# Reshaping a nanobody's CDR3 against Elongin-B

Elongin-B is a small protein with a ubiquitin-like fold that partners with Elongin-C. The site in question is an exposed strand and the helix beside it.

Target sequence: MTQSYQDVFLMIRRHKTTIFTDAKESSTVFELKRIVEGILKRPPDEQRLYKDKQLLDEDGKTLGECGFTSQTARPQAPATVVLDLYS

Starting nanobody, the first template: QVQLVESGGGLVQPGGSLRLSCAASGSTYPMDEMGWYRQAPGEQRESVASMDSGGRTKYADSVKGRFTISRDNAKNTVALQMNSLKPEDTAVYYCHALSRIGSIWILYWGQGTQVTVSS

This is the structural model for those sequences.
């Protein structure tokens, strides 16, 4: 895997499932929810994403604005995003 | 959705044997890797054995020659035959499975099953 200055590496956890993926710091929360949708087949409006127990409640915010940085979210030590699903 | 369910744990005397089994429900094709981790109280989780979809195996040095991993790809199950058990094998054993989609990795875990080796 190749890391750039703007890549963040994420561990998205829900129940007994962990998704390891990369994204750009400039990617939005909504775009991250689209990645989750492709894997788990649940639309963004059924998803809640959390960083450090704080709900990421603005879909238009970038991951960088939410505090994910390429220095702290590395391939060997990805940042954690907790996923909750509801209907 | 993929779920892993372990079975076969229990209490056994030193020198005894147990067979652990794990089924991956919700998947229509074999996982890229399936295997077992274990964690004893106060210790870090350690890899015990794994097998990829082509049958390549890996074993921790501490279990080589005593444990045998096997898979049934048609049933999407993995098993761990544990022979010559020692008190130091006491741990919660977790089934895991790994799937890859391009650059994305998906790791699944079971709930764990207790293995206790004691007289």

Everything here, structures and changes in binding alike, comes from computation rather than measurement. Numbering is sequential along each chain, with no antibody scheme applied. Each candidate carries substitutions in the nanobody and is compared with the template, the best design so far.

Initially, the nanobody's CDR3 runs along the target strand. Its Trp105, Leu107 and framework Trp109 form backbone hydrogen bonds with target Phe20, Thr18 and Lys16, respectively. Its Ile104 rests against target Thr21 and Ile39, Ile106 against Ile19 and Ile39, and Tyr108 against Thr17.

## Isoleucine 104 to phenylalanine, leucine 107 to tyrosine

This candidate is predicted to bind far less strongly than the template. No reliable pose emerges to replace the one where Ile104 meets target Thr21 and Ile39. Either aromatic ring might crowd the interface, but the pair cannot tell us which.

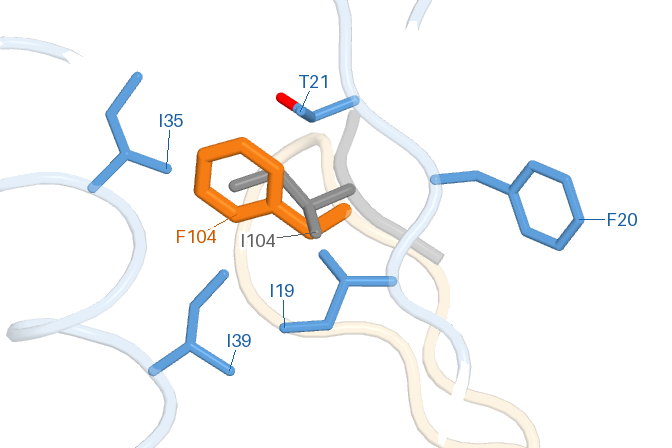
Isoleucine 104 to phenylalanine near target Thr21 and Ile39, with the old side chain gray, the new one orange and target residues blue. The close-ups each come from a single predicted structure, whose polar contacts are dashed; the description keeps to bonds found in a majority of the models.

## Isoleucine 104 to alanine

Modeled alone, alanine appears to leave binding about the same. It only grazes target Ile19, Phe20, Thr21 and Ile39, so isoleucine's fuller contact with the last two seems dispensable. The template stays.

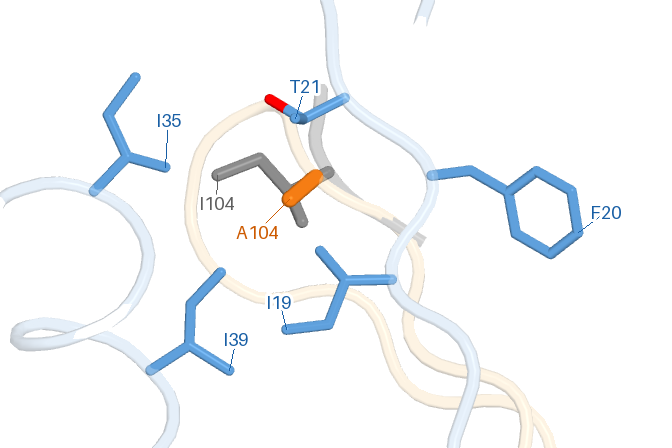
Isoleucine 104 to alanine beside target Ile19, Thr21 and Ile39.

## Leucine 107 to proline, tyrosine 108 to arginine

The Pro107/Arg108 candidate should bind much less tightly, and it has no dependable pose. Proline lacks the amide hydrogen used in strand pairing, which could disrupt the bond to target Thr18. Arginine also replaces the ring against target Thr17 and may share the blame.

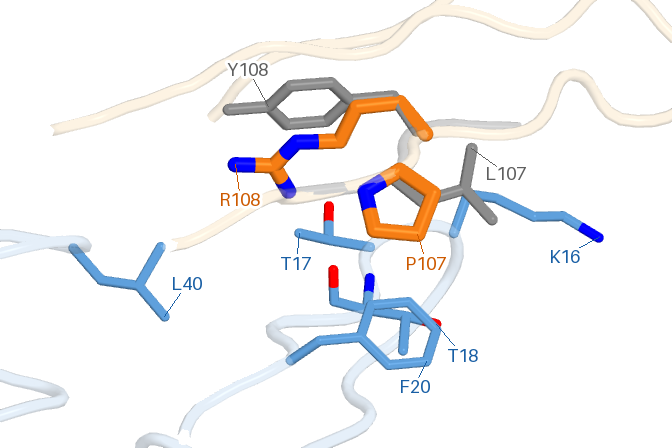
Leucine 107 to proline and tyrosine 108 to arginine, laid onto the template's pose by target Thr17 and Thr18.

## Isoleucine 104 to leucine, tyrosine 108 to phenylalanine

The predicted verdict is strongly detrimental. The nanobody docks differently: position 104 leaves target Thr21 and Ile39 for Thr18, while position 108 loses Thr17 and finds no stable partner. The contacts do not explain why such conservative substitutions move it.

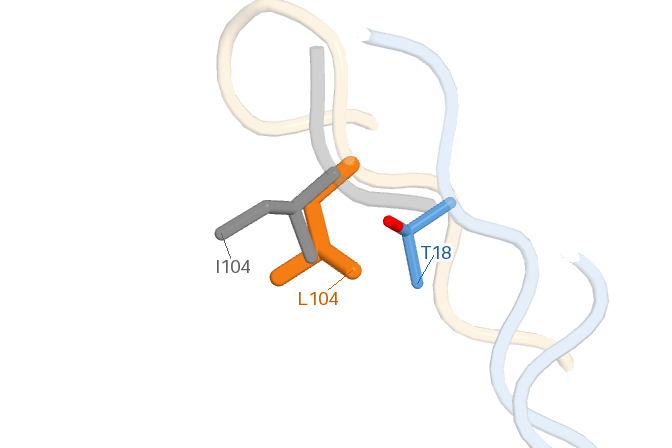
Isoleucine 104 to leucine by target Thr18, with the template laid onto the new pose.

## Isoleucine 104 to leucine, leucine 107 to tyrosine

In the model, this pair is a major setback, with no trustworthy docking. Both candidates containing Tyr107 lose their pose, which casts suspicion on a large ring opposite target Thr18, though both also alter position 104.

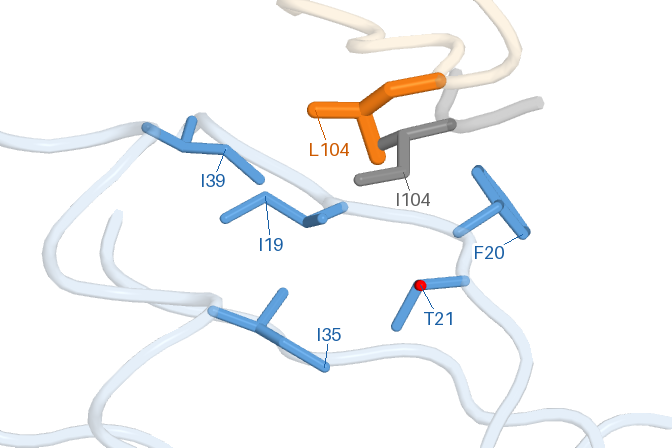
Isoleucine 104 to leucine, laid onto the template's pose near target Thr21 and Ile39.

## Isoleucine 106 to valine, leucine 107 to aspartate

The prediction is that Val106/Asp107 binds more strongly, and it becomes the template. Valine, shorter but still branched and suited to a strand, keeps target Ile19 and gives up Ile39, which the nanobody's Ile101 now contacts. Aspartate preserves the backbone bond to target Thr18. Repacking may contribute, but neither substitution can be credited alone.

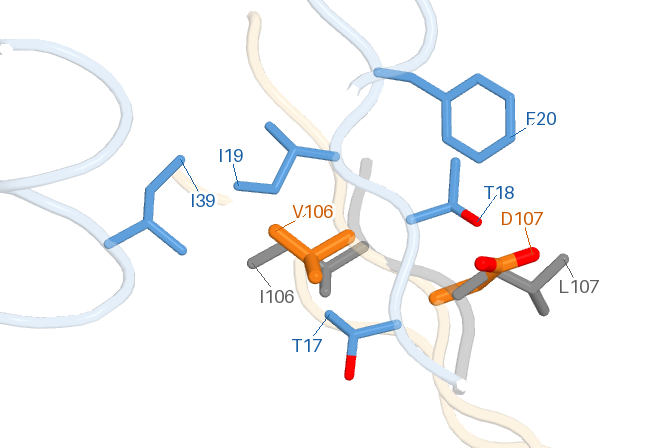
Isoleucine 106 to valine and leucine 107 to aspartate near target Thr18, Ile19 and Ile39.

## Isoleucine 104 to glutamate, valine 106 to tyrosine

These substitutions appear to impair modeled binding severely, leaving the pose uncertain. In the template, Ile104 touches target Thr21 and Val106 touches Ile19. A charge and a bulky ring near this largely nonpolar patch are both plausible causes.

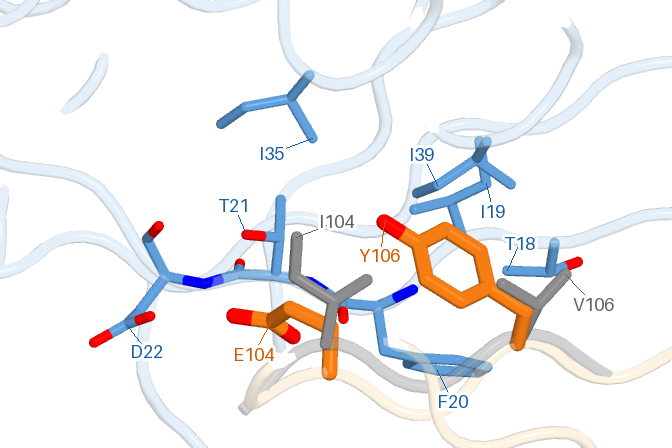
Isoleucine 104 to glutamate and valine 106 to tyrosine, laid onto the template's pose by target Ile19 and Thr21.

## Valine 106 to alanine, aspartate 107 to glycine

This candidate is expected to bind far less tightly and cannot be placed reliably. Alanine offers target Ile19 less surface, and glycine may loosen the backbone that pairs with Thr18. Both also favor strands less than valine does.

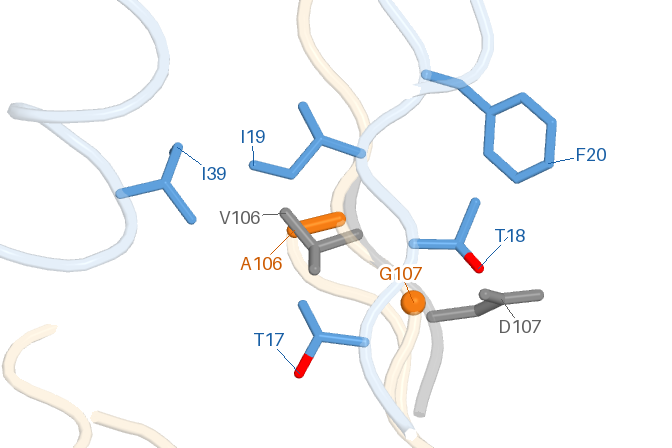
Valine 106 to alanine and aspartate 107 to glycine near target Thr18 and Ile19.

## Isoleucine 101 to glutamate, tyrosine 108 to glutamine

The computed verdict is detrimental. Gln108 still lies against target Thr17, but Glu101 loses Ile39. The nanobody's Tyr29 picks up that helix residue, and its Gln1 hydrogen-bonds to target Arg14, without making up the difference. Losing the hydrophobic side chain at 101 is a plausible cause.

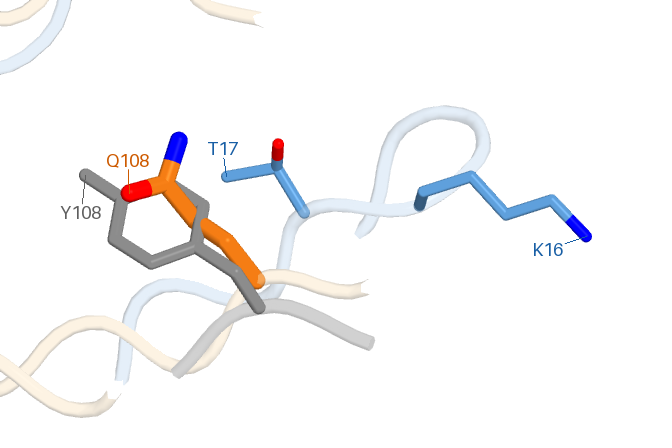
Tyrosine 108 to glutamine beside target Lys16 and Thr17.

## Isoleucine 104 to leucine, tyrosine 108 to glutamate

The model rates this a neutral change, so the template stays. Leu104 keeps target Thr21 and adds Ile39, while Glu108 keeps Thr17 and hydrogen-bonds to it. The extra contacts bring no net gain, but on this template leucine fits at 104 and position 108 can manage without a ring.

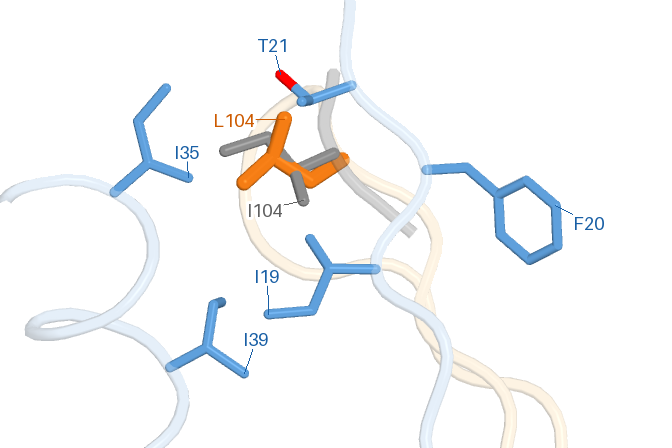
Isoleucine 104 to leucine beside target Thr21 and Ile39.

## Valine 106 to aspartate, aspartate 107 to serine

It seems from the prediction that this candidate binds far less strongly, with no credible pose. Aspartate facing target Ile19 would have to shed water against a hydrocarbon, a likely penalty. Serine's effect opposite Thr18 cannot be separated from that.

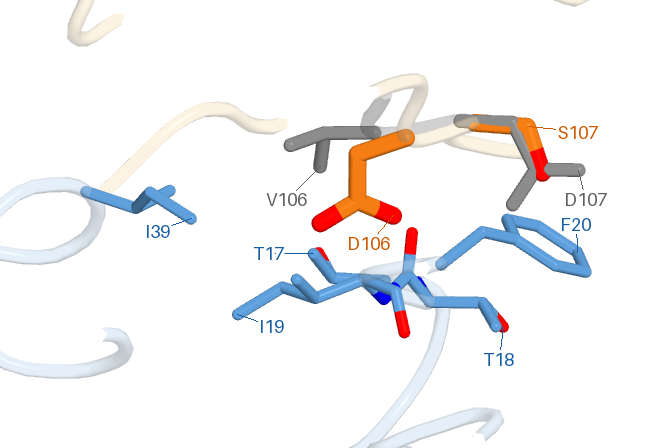
Valine 106 to aspartate and aspartate 107 to serine, laid onto the template's pose by target Thr18 and Ile19.

## Tryptophan 105 to valine, valine 106 to glutamate

Modeled together, these appear to damage binding badly, and no clear docking remains. Valine removes the large ring that lay against target Phe20, while glutamate again presents a charge to Ile19. Either could be responsible.

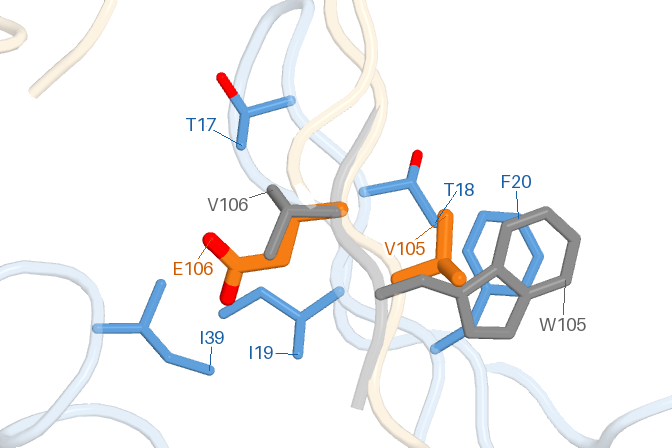
Tryptophan 105 to valine and valine 106 to glutamate, laid onto the template's pose by target Ile19 and Phe20.

## Serine 103 to leucine, tyrosine 108 to histidine

The Leu103/His108 candidate should bind much less tightly, and its position is unresolved. Ser103 only brushes target Phe20 and Asp22, and Tyr108 rests on Thr17. Leucine may be a poor neighbor for the acid, but the contacts do not account for so large a loss.

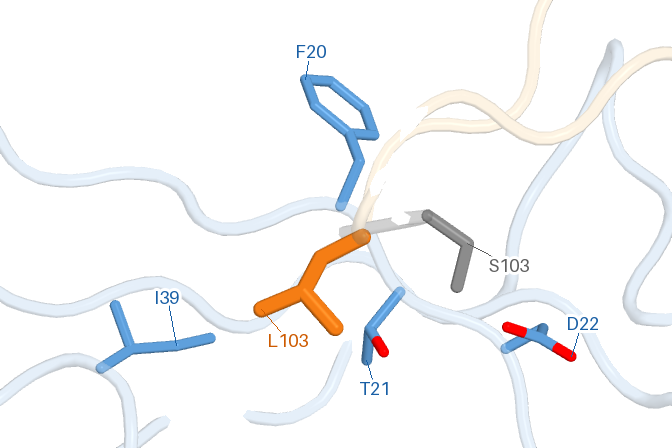
Serine 103 to leucine near target Phe20 and Asp22.

## Serine 103 to arginine, isoleucine 104 to alanine

The predicted verdict is beneficial, and this becomes the template. Arginine turns serine's glancing contact into a salt bridge with target Asp22. Ala104 trades firm contact with Thr21 for a light touch, and the nanobody's Gln111 gains target Lys16. Since alanine alone was neutral on the starting template, arginine is the likelier contributor.

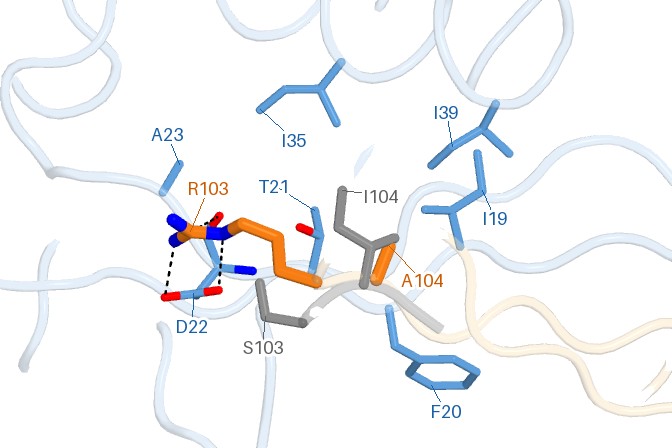
Serine 103 to arginine and isoleucine 104 to alanine near target Thr21, Asp22 and Ile39.

## Aspartate 107 to glycine, tyrosine 108 to phenylalanine

By prediction, this is a setback. The backbone bond to target Thr18 and the ring contact with Thr17 both survive, while Trp109 replaces Gln111 against target Lys16. The contacts explain little, though glycine's flexibility or the missing tyrosine hydroxyl could matter.

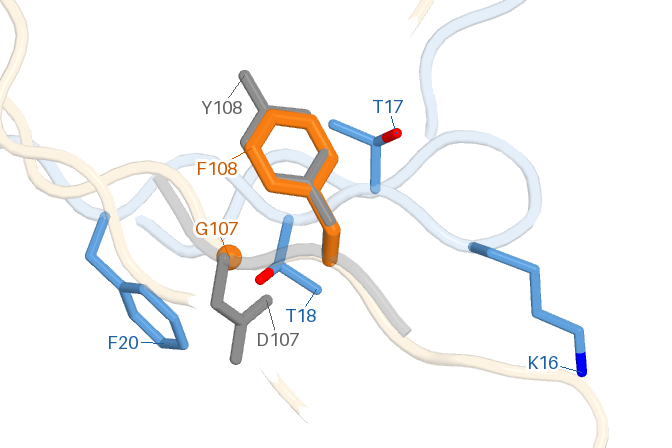
Aspartate 107 to glycine and tyrosine 108 to phenylalanine beside target Thr17 and Thr18.

## Tyrosine 29 to arginine, arginine 103 to lysine

This candidate is predicted to bind about as strongly as the template, which stays. In CDR1, position 29 loses a marginal contact with target Ile39. Lys103 swaps the salt bridge for a hydrogen bond to the backbone of target Asp22, suggesting that either long, basic side chain can serve.

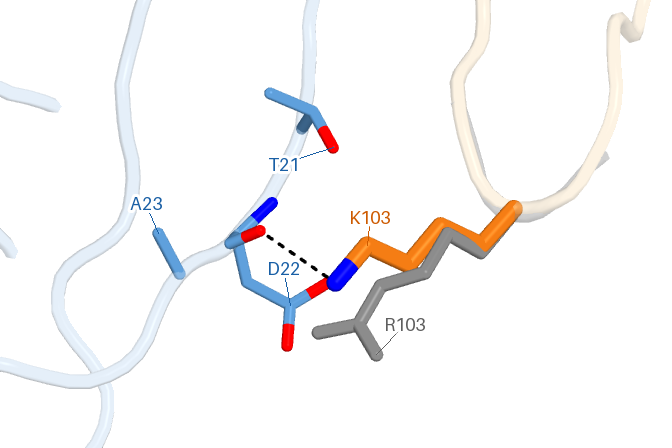
Arginine 103 to lysine beside target Asp22.

## Aspartate 107 to glutamate

Modeled alone, glutamate appears to enhance binding, and it is carried into the template. It keeps the backbone bond to target Thr18 and now also lies against Phe20. With the charge unchanged, the reach of one extra methylene probably explains the gain.

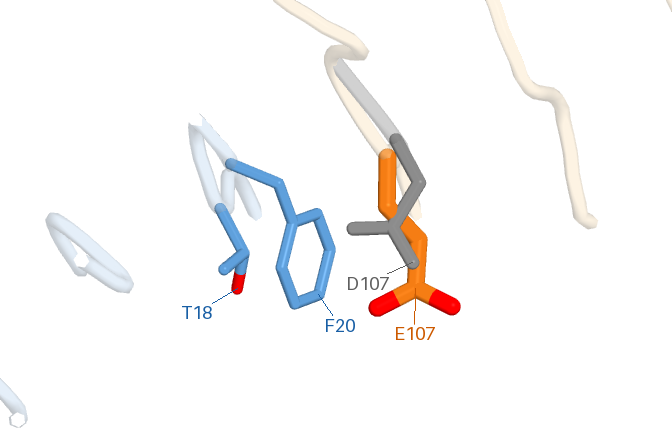
Aspartate 107 to glutamate beside target Thr18 and Phe20.

## Alanine 104 to lysine, tryptophan 105 to isoleucine

The Lys104/Ile105 candidate should bind less tightly, despite adding contacts. Lysine reaches target Thr21 and Ile35, which alanine grazed or missed. Isoleucine keeps the backbone bond to Phe20 and adds packing there, and Trp109 leans on target Lys16. A charge near the nonpolar helix face or the loss of tryptophan may outweigh these gains.

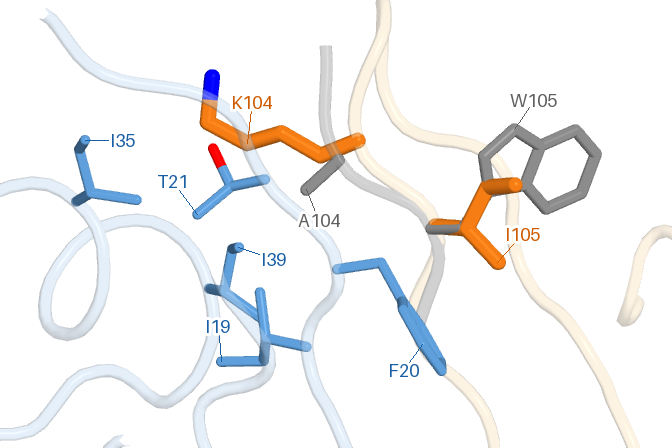
Alanine 104 to lysine and tryptophan 105 to isoleucine near target Phe20, Thr21 and Ile35.

## Valine 106 to tryptophan

The computed verdict is strongly detrimental, with no convincing pose. This substitution comes alone, so the loss belongs to position 106. Tryptophan is hydrophobic but probably too large for the space valine fills against target Ile19.

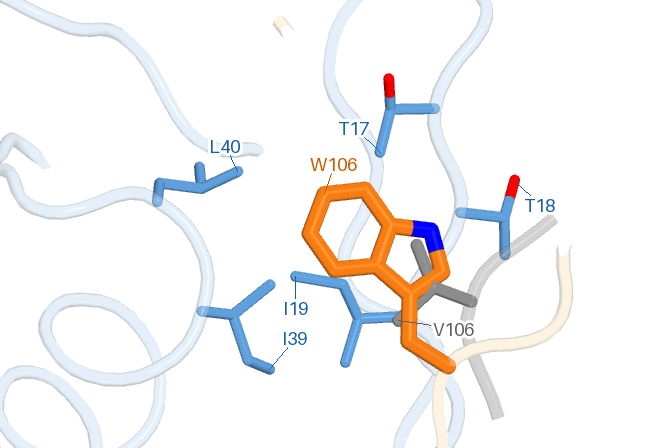
Valine 106 to tryptophan near target Ile19, Ile39 and Leu40.

## What the predictions favor for Elongin-B

The best design combines serine 103 to arginine, isoleucine 104 to alanine, isoleucine 106 to valine and leucine 107 to glutamate. It is predicted to bind far better than the start, with a confidently modeled interface.

Final sequence: QVQLVESGGGLVQPGGSLRLSCAASGSTYPMDEMGWYRQAPGEQRESVASMDSGGRTKYADSVKGRFTISRDNAKNTVALQMNSLKPEDTAVYYCHALSRIGRAWVEYWGQGTQVTVSS

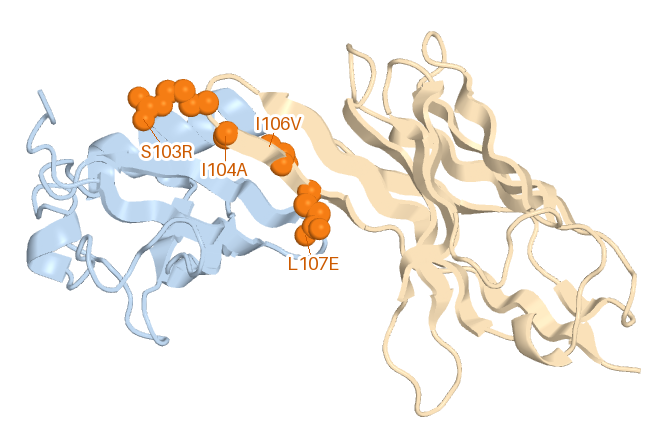
The final complex, with the target pale blue, the nanobody pale orange and side chains that differ from the start as orange spheres.

The predictions favor a binder that pairs its backbone with the target strand, here through positions 105, 107 and 109 to target Phe20, Thr18 and Lys16. They favor a compact, branched hydrophobic side chain at 106 against target Ile19, isoleucine at 101 against Ile39, arginine or lysine at 103 by Asp22, and glutamate at 107 reaching Phe20. Alanine suffices at 104. Trp105 and Tyr108 are sensible to keep, although glutamate at 108 is tolerated in one pairing. At the margins, the nanobody's Gln1 and Gln111 meet target Arg14 and Lys16.

The clearest thing to avoid is bulk at 106. On weaker evidence from paired substitutions, the predictions also disfavor acids or alanine at 106, charges at 101 or 104, and proline, glycine or tyrosine at 107.